# Side-chain edits in a minibinder against a PTS EIIB type-4 domain-containing protein

The target was a PTS EIIB type-4 domain-containing protein from Erysipelotrichia.

Target sequence: MAVIQYRLDGRMLHGQVSNFARALNIEEFVVINEKTANDPTQVMLLELAALNAEVDAVSPQDAYELLTSDELEDYRVMVVFKEIFDAVELVKLGYSMKEIVISGMYAKDNENKVKAEACLFVDDKDKEAFRFLEDHGVLLTHQISPEYNKKMVHDLVKF

Starting minibinder: NPAVDEAKAEFKEGFGEVLQAALAGEPEEEVLRLFRAVVRGASPDTPHDFIVRLAEKMVEALKQLGFDEESLREALEFARSQ

Predicted structure:
């Protein structure tokens, strides 16, 4: 068993994810976002942010192939989604997850999102994604950093 | 292994300086000189496969930033030969 935890953070490894990873002795990150995976400068920045851990930046399709292979079996792996839609794509491909812990979902300058909780900004498309993931057996929780109490997303957001 | 972990972190710090120099627009030849210096100066505790893997990713980042591809190929071969 390779994947210790699935997290979502719009800041990827530059946010609070690194604090969780240190606590869990993570050896490898699988960062899932197609734009990021196709941007070598962003990939290098992620490598630098991960300190001594390894980083695989991949599209959802490549993540499916990687996570269902034997390549990571011997490592303590954390999966990091940049956007909730990256997780939706992975599930659509047939991947199963028990839980995604949301550290941060943010609004871009021209987005109309509602603040449901600290570091949890959502719109109707996000709510549709939450419903899809829950319908596929994925528990959604929210925890900004290790010192926060973990909360259920369905207690914070109607969807 | 703590020694290996520290060596990896120091290497990444050096490559951080390489990327920062490239993003700041410093001359290509100076950035590549720094690249080679970081590779050559890597602690003996730094695994070679780790150096090569990061060098490959750094070369791709520098290629995106418009660096000469032949120069990048030579820098990568230098990293592989160390």
């Amino acid at each position: 068993m390779a994947v210790i935890q699935y997290r979502l953070d719009g800041r990827m490894l530059h946010g609070q994810v690194s604090n969780f990873a240190r606590a869990l002795n993570i050896e490898e990150f699988v960062v899932i976002n197609e734009k990021t995976a196709n941007d070598p400068t962003q990939v290098m920045l992620l490598e630098l942010a991960a300190l001594n851990a390894e980083v695989d930046a991949v599209s959802p399709q490549d993540a499916y192939e990687l996570l269902t292979s034997d390549e990571l079996e011997d490592y303590r792996v954390m999966v990091v989604f940049k956007e909730i839609f990256d997780a939706v794509e992975l599930v659509k491909l047939g991947y199963s997850m028990k839980e995604i812990v949301i550290s941060g979902m943010y609004a871009k300058d021209n987005e109309n999102k509602v603040k449901a909780e600290a570091c949890l900004f959502v719109d109707d498309k996000d709510k549709e994604a939450f419903r899809f993931l829950e319908d596929h057996g994925v528990l959604l929780t929210h925890q900004i950093s290790p010192e926060y109490n973990k909360k259920m997303v369905h207690d914070l957001v109607k969807f | 292994n703590p020694a290996v972990d520290e060596a990896k972190a120091e290497f990444k710090e050096g490559f951080g300086e390489v990327l920062q120099a490239a993003l700041a627009g410093e001359p290509e030849e100076e950035v590549l000189r720094l690249f080679r210096a970081v590779v050559r100066g890597a602690s003996p505790d730094t695994p070679h496969d780790f150096i090569v893997r990061l060098a490959e990713k750094m070369v791709e980042a520098l290629k995106q930033l418009g660096f000469d591809e032949e120069s990048l190929r030579e820098a990568l071969e230098f990293a592989r030969s160390q």

Every structure and binding outcome described here was computed, and none was measured in an experiment.

## Step 1: K57A

In the starting design, which served as the first reference, binder Lys57 on helix 3 lay against target Glu47, formed a salt bridge with it and hydrogen-bonded to the backbone of target Val55. Shortening it to alanine was predicted to be very harmful, and the edit was dropped. The variant could not be placed reliably on the target, probably because a methyl group can replace neither polar interaction.

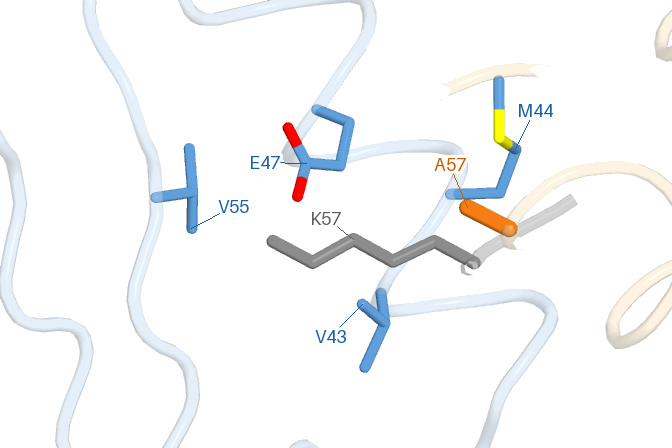
K57A is shown with the old side chain in gray, the new one in orange and target Val43, Met44, Glu47 and Val55 in blue. Here and below, any dashes link polar atoms that lie close in one sampled model; the description keeps to bonds found in a majority of the models.

## Step 2: Q64M

Farther along helix 3, binder Gln64 touched target Pro40 and hydrogen-bonded to Asp39 and Thr41, including the latter's backbone. With methionine in its place, predicted affinity fell sharply, so the reference stood. No dependable binding arrangement emerged. Methionine is similar in size but lacks the amide, which suggested that the hydrogen bonds mattered.

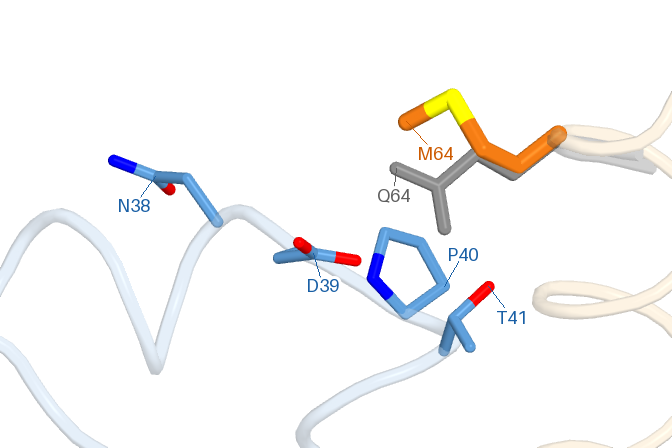
Q64M is shown beside target Asn38, Asp39, Pro40 and Thr41.

## Step 3: F15W

Binder Phe15, on helix 1, rested against target Met44. Enlarging it to tryptophan caused a steep fall in predicted affinity, and phenylalanine was retained. The modelled complex was too uncertain to reveal new contacts, though the larger ring may not have fitted the available space.

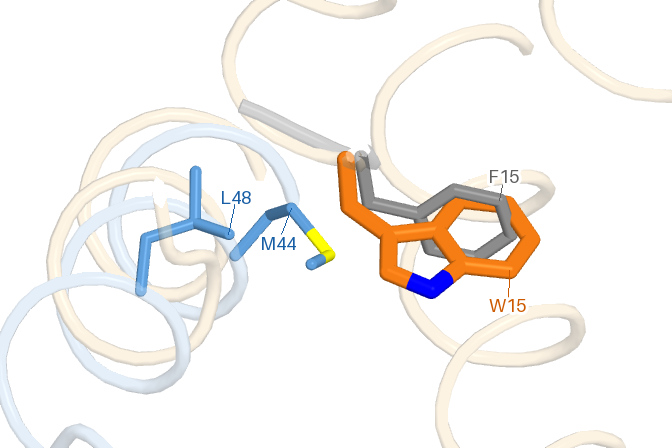
F15W is laid onto the earlier design's pose, with target Met44 and Leu48.

## Step 4: R53E and K57Y

Two basic binder residues changed together: Arg53, salt-bridged to target Glu47 and Glu54, and Lys57, which engaged Glu47 and the Val55 backbone. The pair was predicted to be very harmful and was discarded. No reliable complex resulted. Removing two positive charges and adding a negative one probably suited this acidic patch poorly, but the effects of the two edits could not be separated.

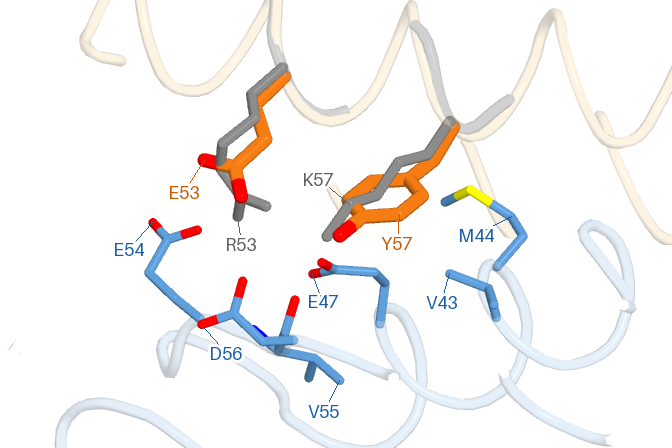
R53E and K57Y are laid onto the earlier design's pose, with target Val43, Met44, Glu47, Glu54, Val55 and Asp56.

## Step 5: E60A

Binder Glu60, on helix 3, leaned on target Pro40. Alanine was predicted to be helpful here, and the variant became the reference. Ala60 still met Pro40, so the gain may have come from keeping a nonpolar contact without holding a carboxylate against a ring that cannot compensate its charge.

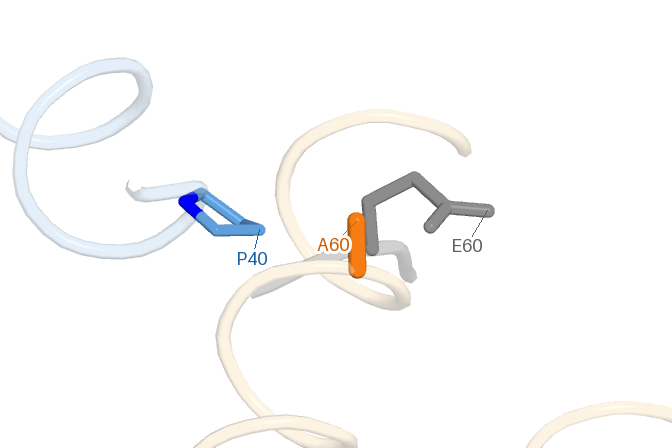
E60A is shown with target Pro40.

## Step 6: A61L

The neighbouring binder residue, Ala61, only grazed target Pro40, Thr41 and Met44. Predicted affinity fell when it became leucine, and the edit was rejected. Leu61 made fuller contact with all three, but binder Phe15, Leu19 and Leu54 lost their hold on Met44. The added bulk seemed to displace existing packing.

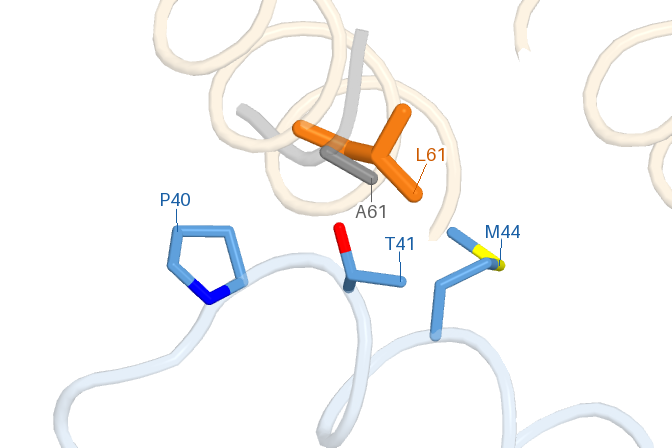
A61L is shown among target Pro40, Thr41 and Met44.

## Step 7: P2S

Binder Pro2, at the start of helix 1, had no lasting contact with the target. Serine left predicted affinity about the same and was not adopted. It too stayed clear of the target, which probably explained the indifference.

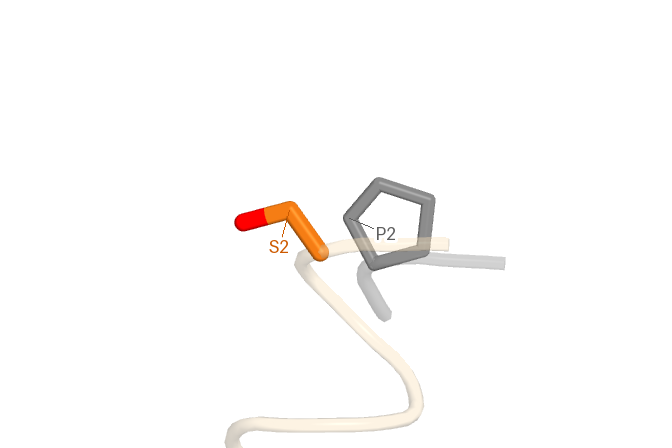
P2S is shown with no target residue near enough to draw.

## Step 8: Q64R

Binder Gln64, still hydrogen-bonded to target Asp39 and Thr41, was changed to arginine. The result was a large fall in predicted affinity, and glutamine stayed. Arg64 bonded to the backbone of target Asn38 instead, while binder Lys57 lost contact with target Val43. Together with the methionine result, this suggested that the site favored glutamine's particular combination of reach and hydrogen bonding.

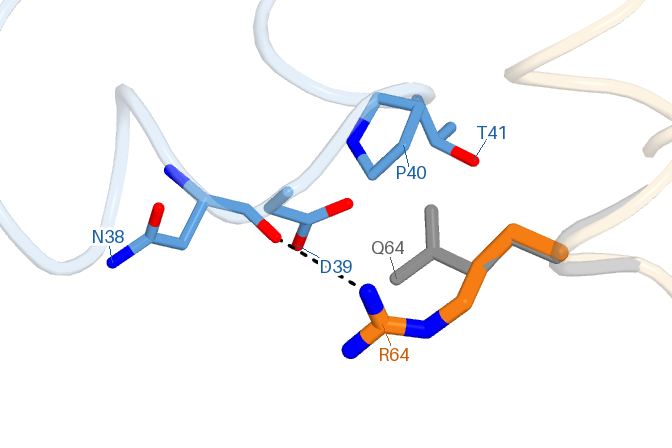
Q64R is shown beside target Asn38, Asp39, Pro40 and Thr41.

## Step 9: L23I and A60Y

This step altered binder Leu23, on helix 1 and without a consistent target partner, and binder Ala60, which touched target Pro40. Together the edits were predicted to be very harmful, and neither was kept. Ile23 reached target Thr41 and Leu45, Tyr60 remained on Pro40, and binder Lys12 gained contact with target Leu48. However, binder Asp5 no longer rested on target Asn52, and binder Lys57 lost both its contact with target Val43 and its bond to the Val55 backbone. The binder may have shifted to accommodate the new side chains, though neither edit could be blamed alone.

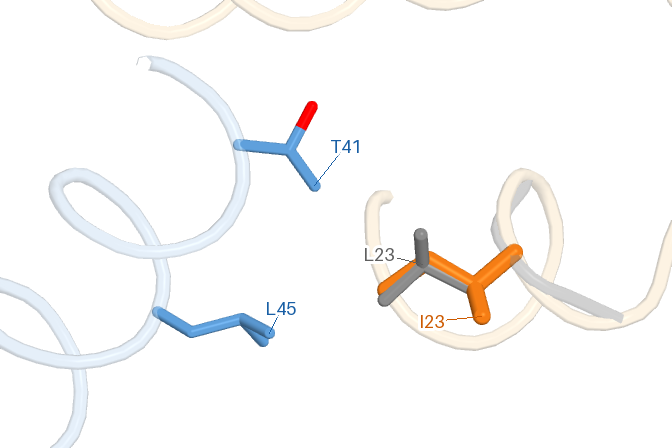
L23I is shown with target Thr41 and Leu45, the old binder laid onto the new pose.

## Step 10: L54I

Binder Leu54, on helix 3, lay against target Met44. Predicted affinity rose with its isomer isoleucine, and the edit joined E60A in the reference. Ile54 contacted target Glu47 instead, while binder Ala61 settled against Met44 and binder Lys8 against target Asn52. Branching closer to the backbone may have let the helices seat more snugly.

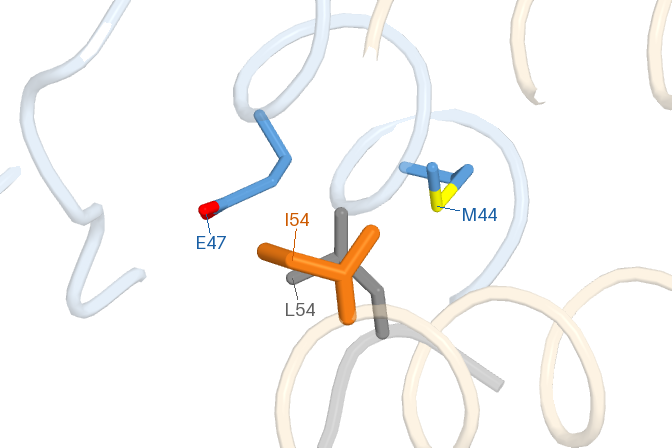
L54I is shown with target Met44 and Glu47.

## Step 11: S71D

On helix 4, binder Ser71 did not engage the target. Aspartate was predicted to be harmless but offered no gain, so the reference was unchanged. The new carboxylate found no target partner and was presumably too remote to matter.

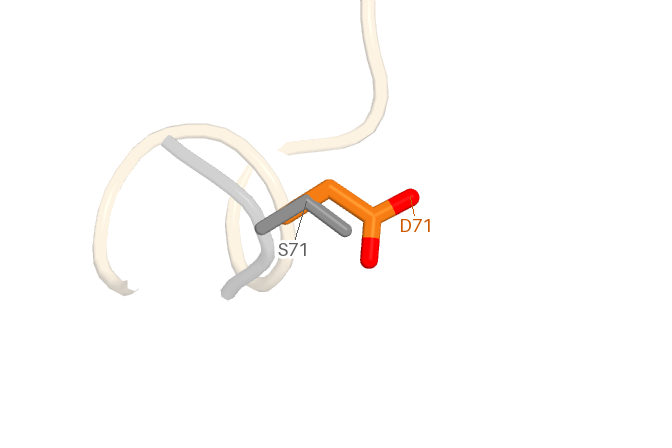
S71D is shown with no target residue in drawing range.

## Step 12: L23D

In the reference, binder Leu23 now just brushed target Thr41. Its replacement by aspartate was predicted to be harmful and was set aside. Asp23 made no persistent target contact, and binder Ala61 parted from target Met44. A charge beside this largely nonpolar patch may have been unfavorable, although the contacts explained little.

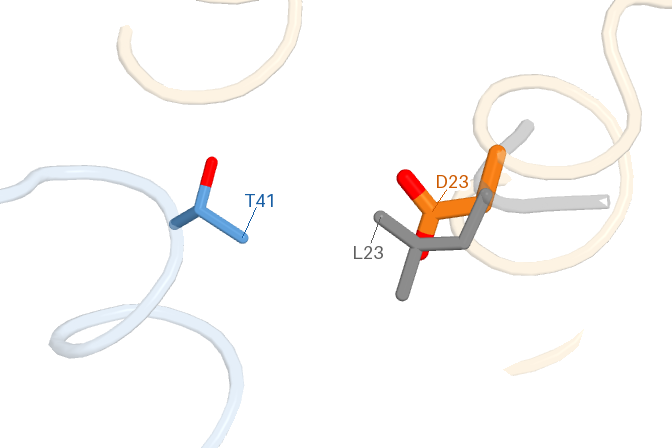
L23D is shown with target Thr41.

## Step 13: E10R

Binder Glu10, on helix 1, had no stable partner on the target. Reversing its charge made little difference to predicted affinity, and the edit was not carried forward. Arg10 also went unpaired, suggesting that the position faced away from the interface.

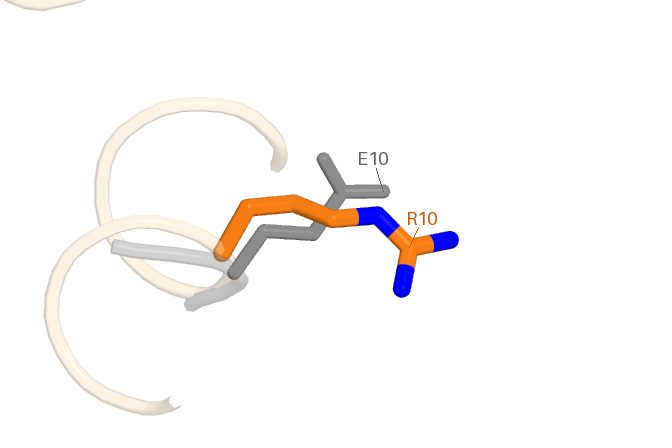
E10R is shown without target residues, none being close enough.

## Step 14: L34R

Binder Leu34 sat on helix 2, outside the interface. Arginine was predicted to be harmless there, and the reference remained as before. Despite its length, Arg34 established no contact with the target, the likely reason that so different a side chain had so little effect.

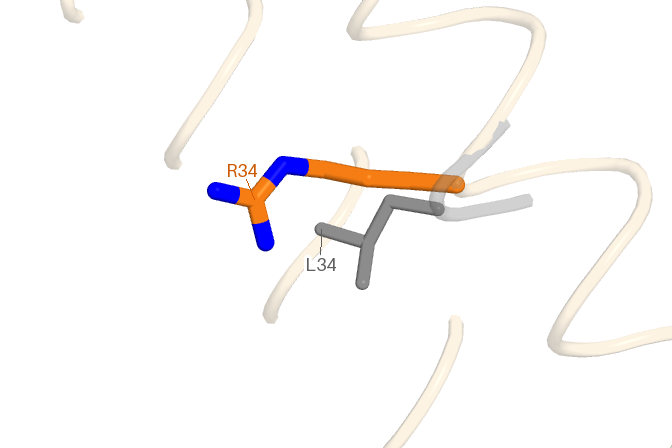
L34R is shown with no target residue close enough to include.

## Step 15: N1S and A9I

Neither binder Asn1, at the terminus, nor binder Ala9, on helix 1, touched the target consistently. When they became serine and isoleucine, predicted affinity rose, and both edits entered the reference. Ser1 remained free, whereas Ile9 nestled against target Leu51 and Asn52; binder Ala61 lost its contact with target Met44. The new nonpolar packing was a plausible cause, but A9I was never tested alone.

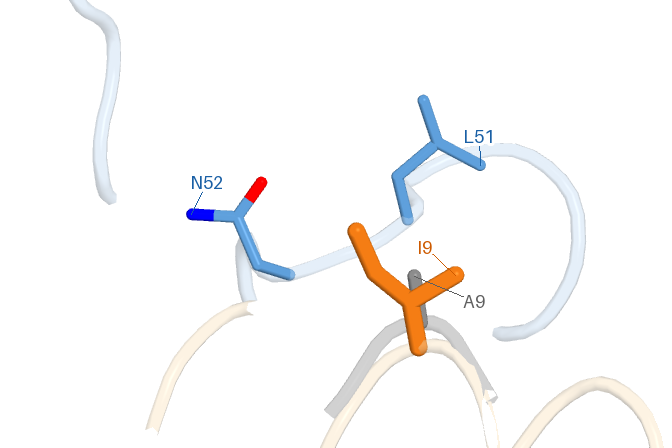
A9I is shown with target Leu51 and Asn52.

## Step 16: D49A

Binder Asp49, on helix 3, lacked any sustained target contact. Predicted affinity held about level with alanine, which was not taken up. Ala49 was equally uninvolved, so the charge probably contributed little at the interface.

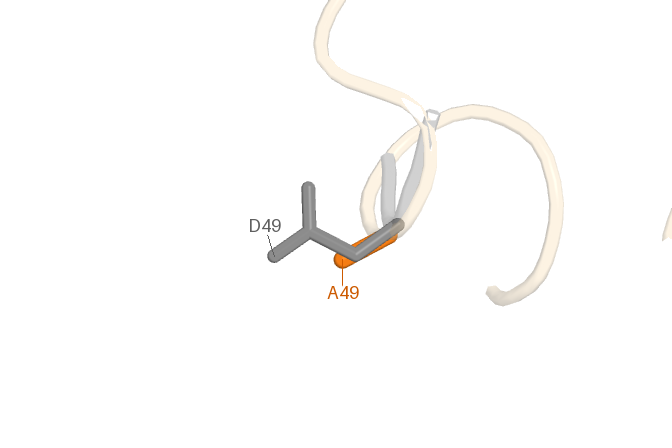
D49A is shown with no target residue near enough to appear.

## Step 17: L19A

Binder Leu19, on helix 1, pressed against target Met44 and Leu45. Trimming it to alanine was predicted to be very harmful, and leucine was retained. Ala19 still touched Met44 but no longer reached Leu45. Binder Ala61 regained Met44, yet binder Phe15 lost it, and binder Ala60 left target Pro40. Leucine's bulk appeared to support the surrounding hydrophobic cluster.

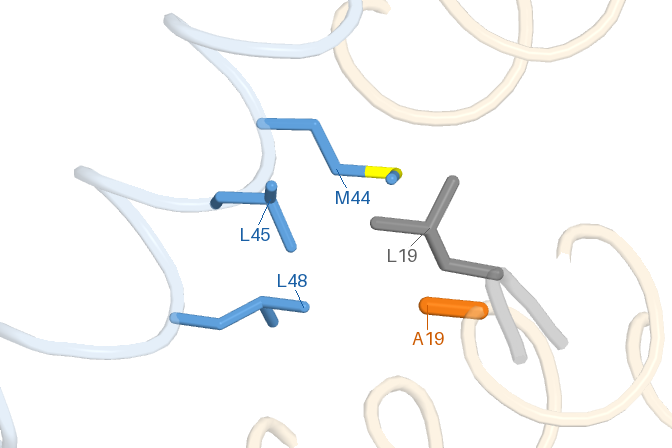
L19A is shown with target Met44, Leu45 and Leu48.

## Step 18: K57T

Binder Lys57 lay across target Val43 and Glu47, with its salt bridge to Glu47 and its bond to the Val55 backbone intact. Threonine sent predicted affinity far lower and was rejected. Thr57 touched target Val43 and Met44 without either polar interaction, and binder Phe15 lost Met44. Binder Arg53 took over the links to Glu47 and Val55 and leaned on target Glu54, but apparently could not substitute for a long, charged side chain at position 57.

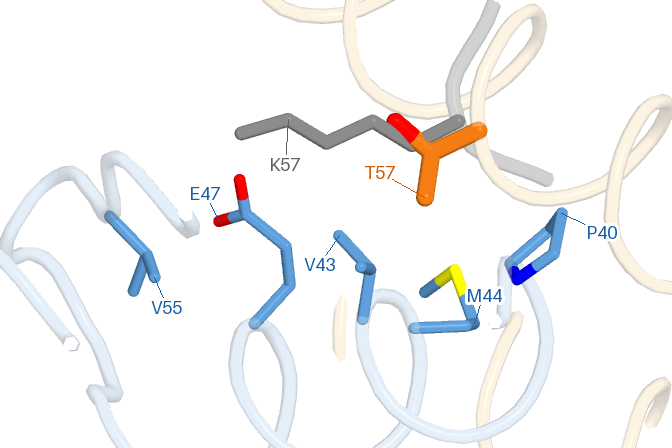
K57T is shown with target Pro40, Val43, Met44, Glu47 and Val55.

## The design carrying N1S, A9I, L54I and E60A

The best design was the reference established in step 15, whose predicted affinity stood far above that of the start and whose interface was modelled with confidence.

Final minibinder: SPAVDEAKIEFKEGFGEVLQAALAGEPEEEVLRLFRAVVRGASPDTPHDFIVRIAEKMVAALKQLGFDEESLREALEFARSQ

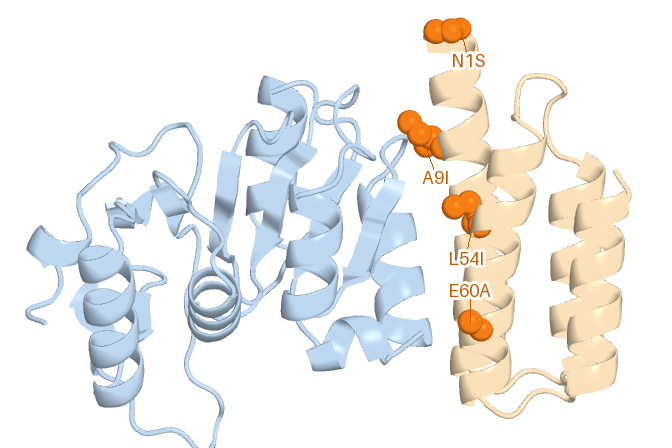
The whole final complex is shown with the target in pale blue, the binder in pale orange and the side chains that differ from the start as orange spheres.

The predictions favored an interface carried by binder helices 1 and 3, with nonpolar packing flanked by specific polar contacts. Binder Phe15, Leu19 and Met58 covered target Met44, and Leu19 also reached Leu45. The target's acidic patch was met by long, basic binder side chains: Lys12 and Lys57 paired with Glu47 and bonded to the target backbone, while Arg53 paired with Glu54. The amide of binder Gln64 suited target Asp39 and Thr41. Lys12 and Met58 were never edited, so their roles rested on modelled contacts alone.

Elsewhere on the binder, the predictions favored a small alanine at position 60, isoleucine at 54 and, less certainly, isoleucine at 9. They disfavored every tested replacement of Lys57 or Gln64, a shorter side chain at 19, extra bulk at 15 or 61 and a negative charge at 23. Positions 2, 10, 34, 49 and 71, which did not engage the target, tolerated the edits tried but offered no predicted gain.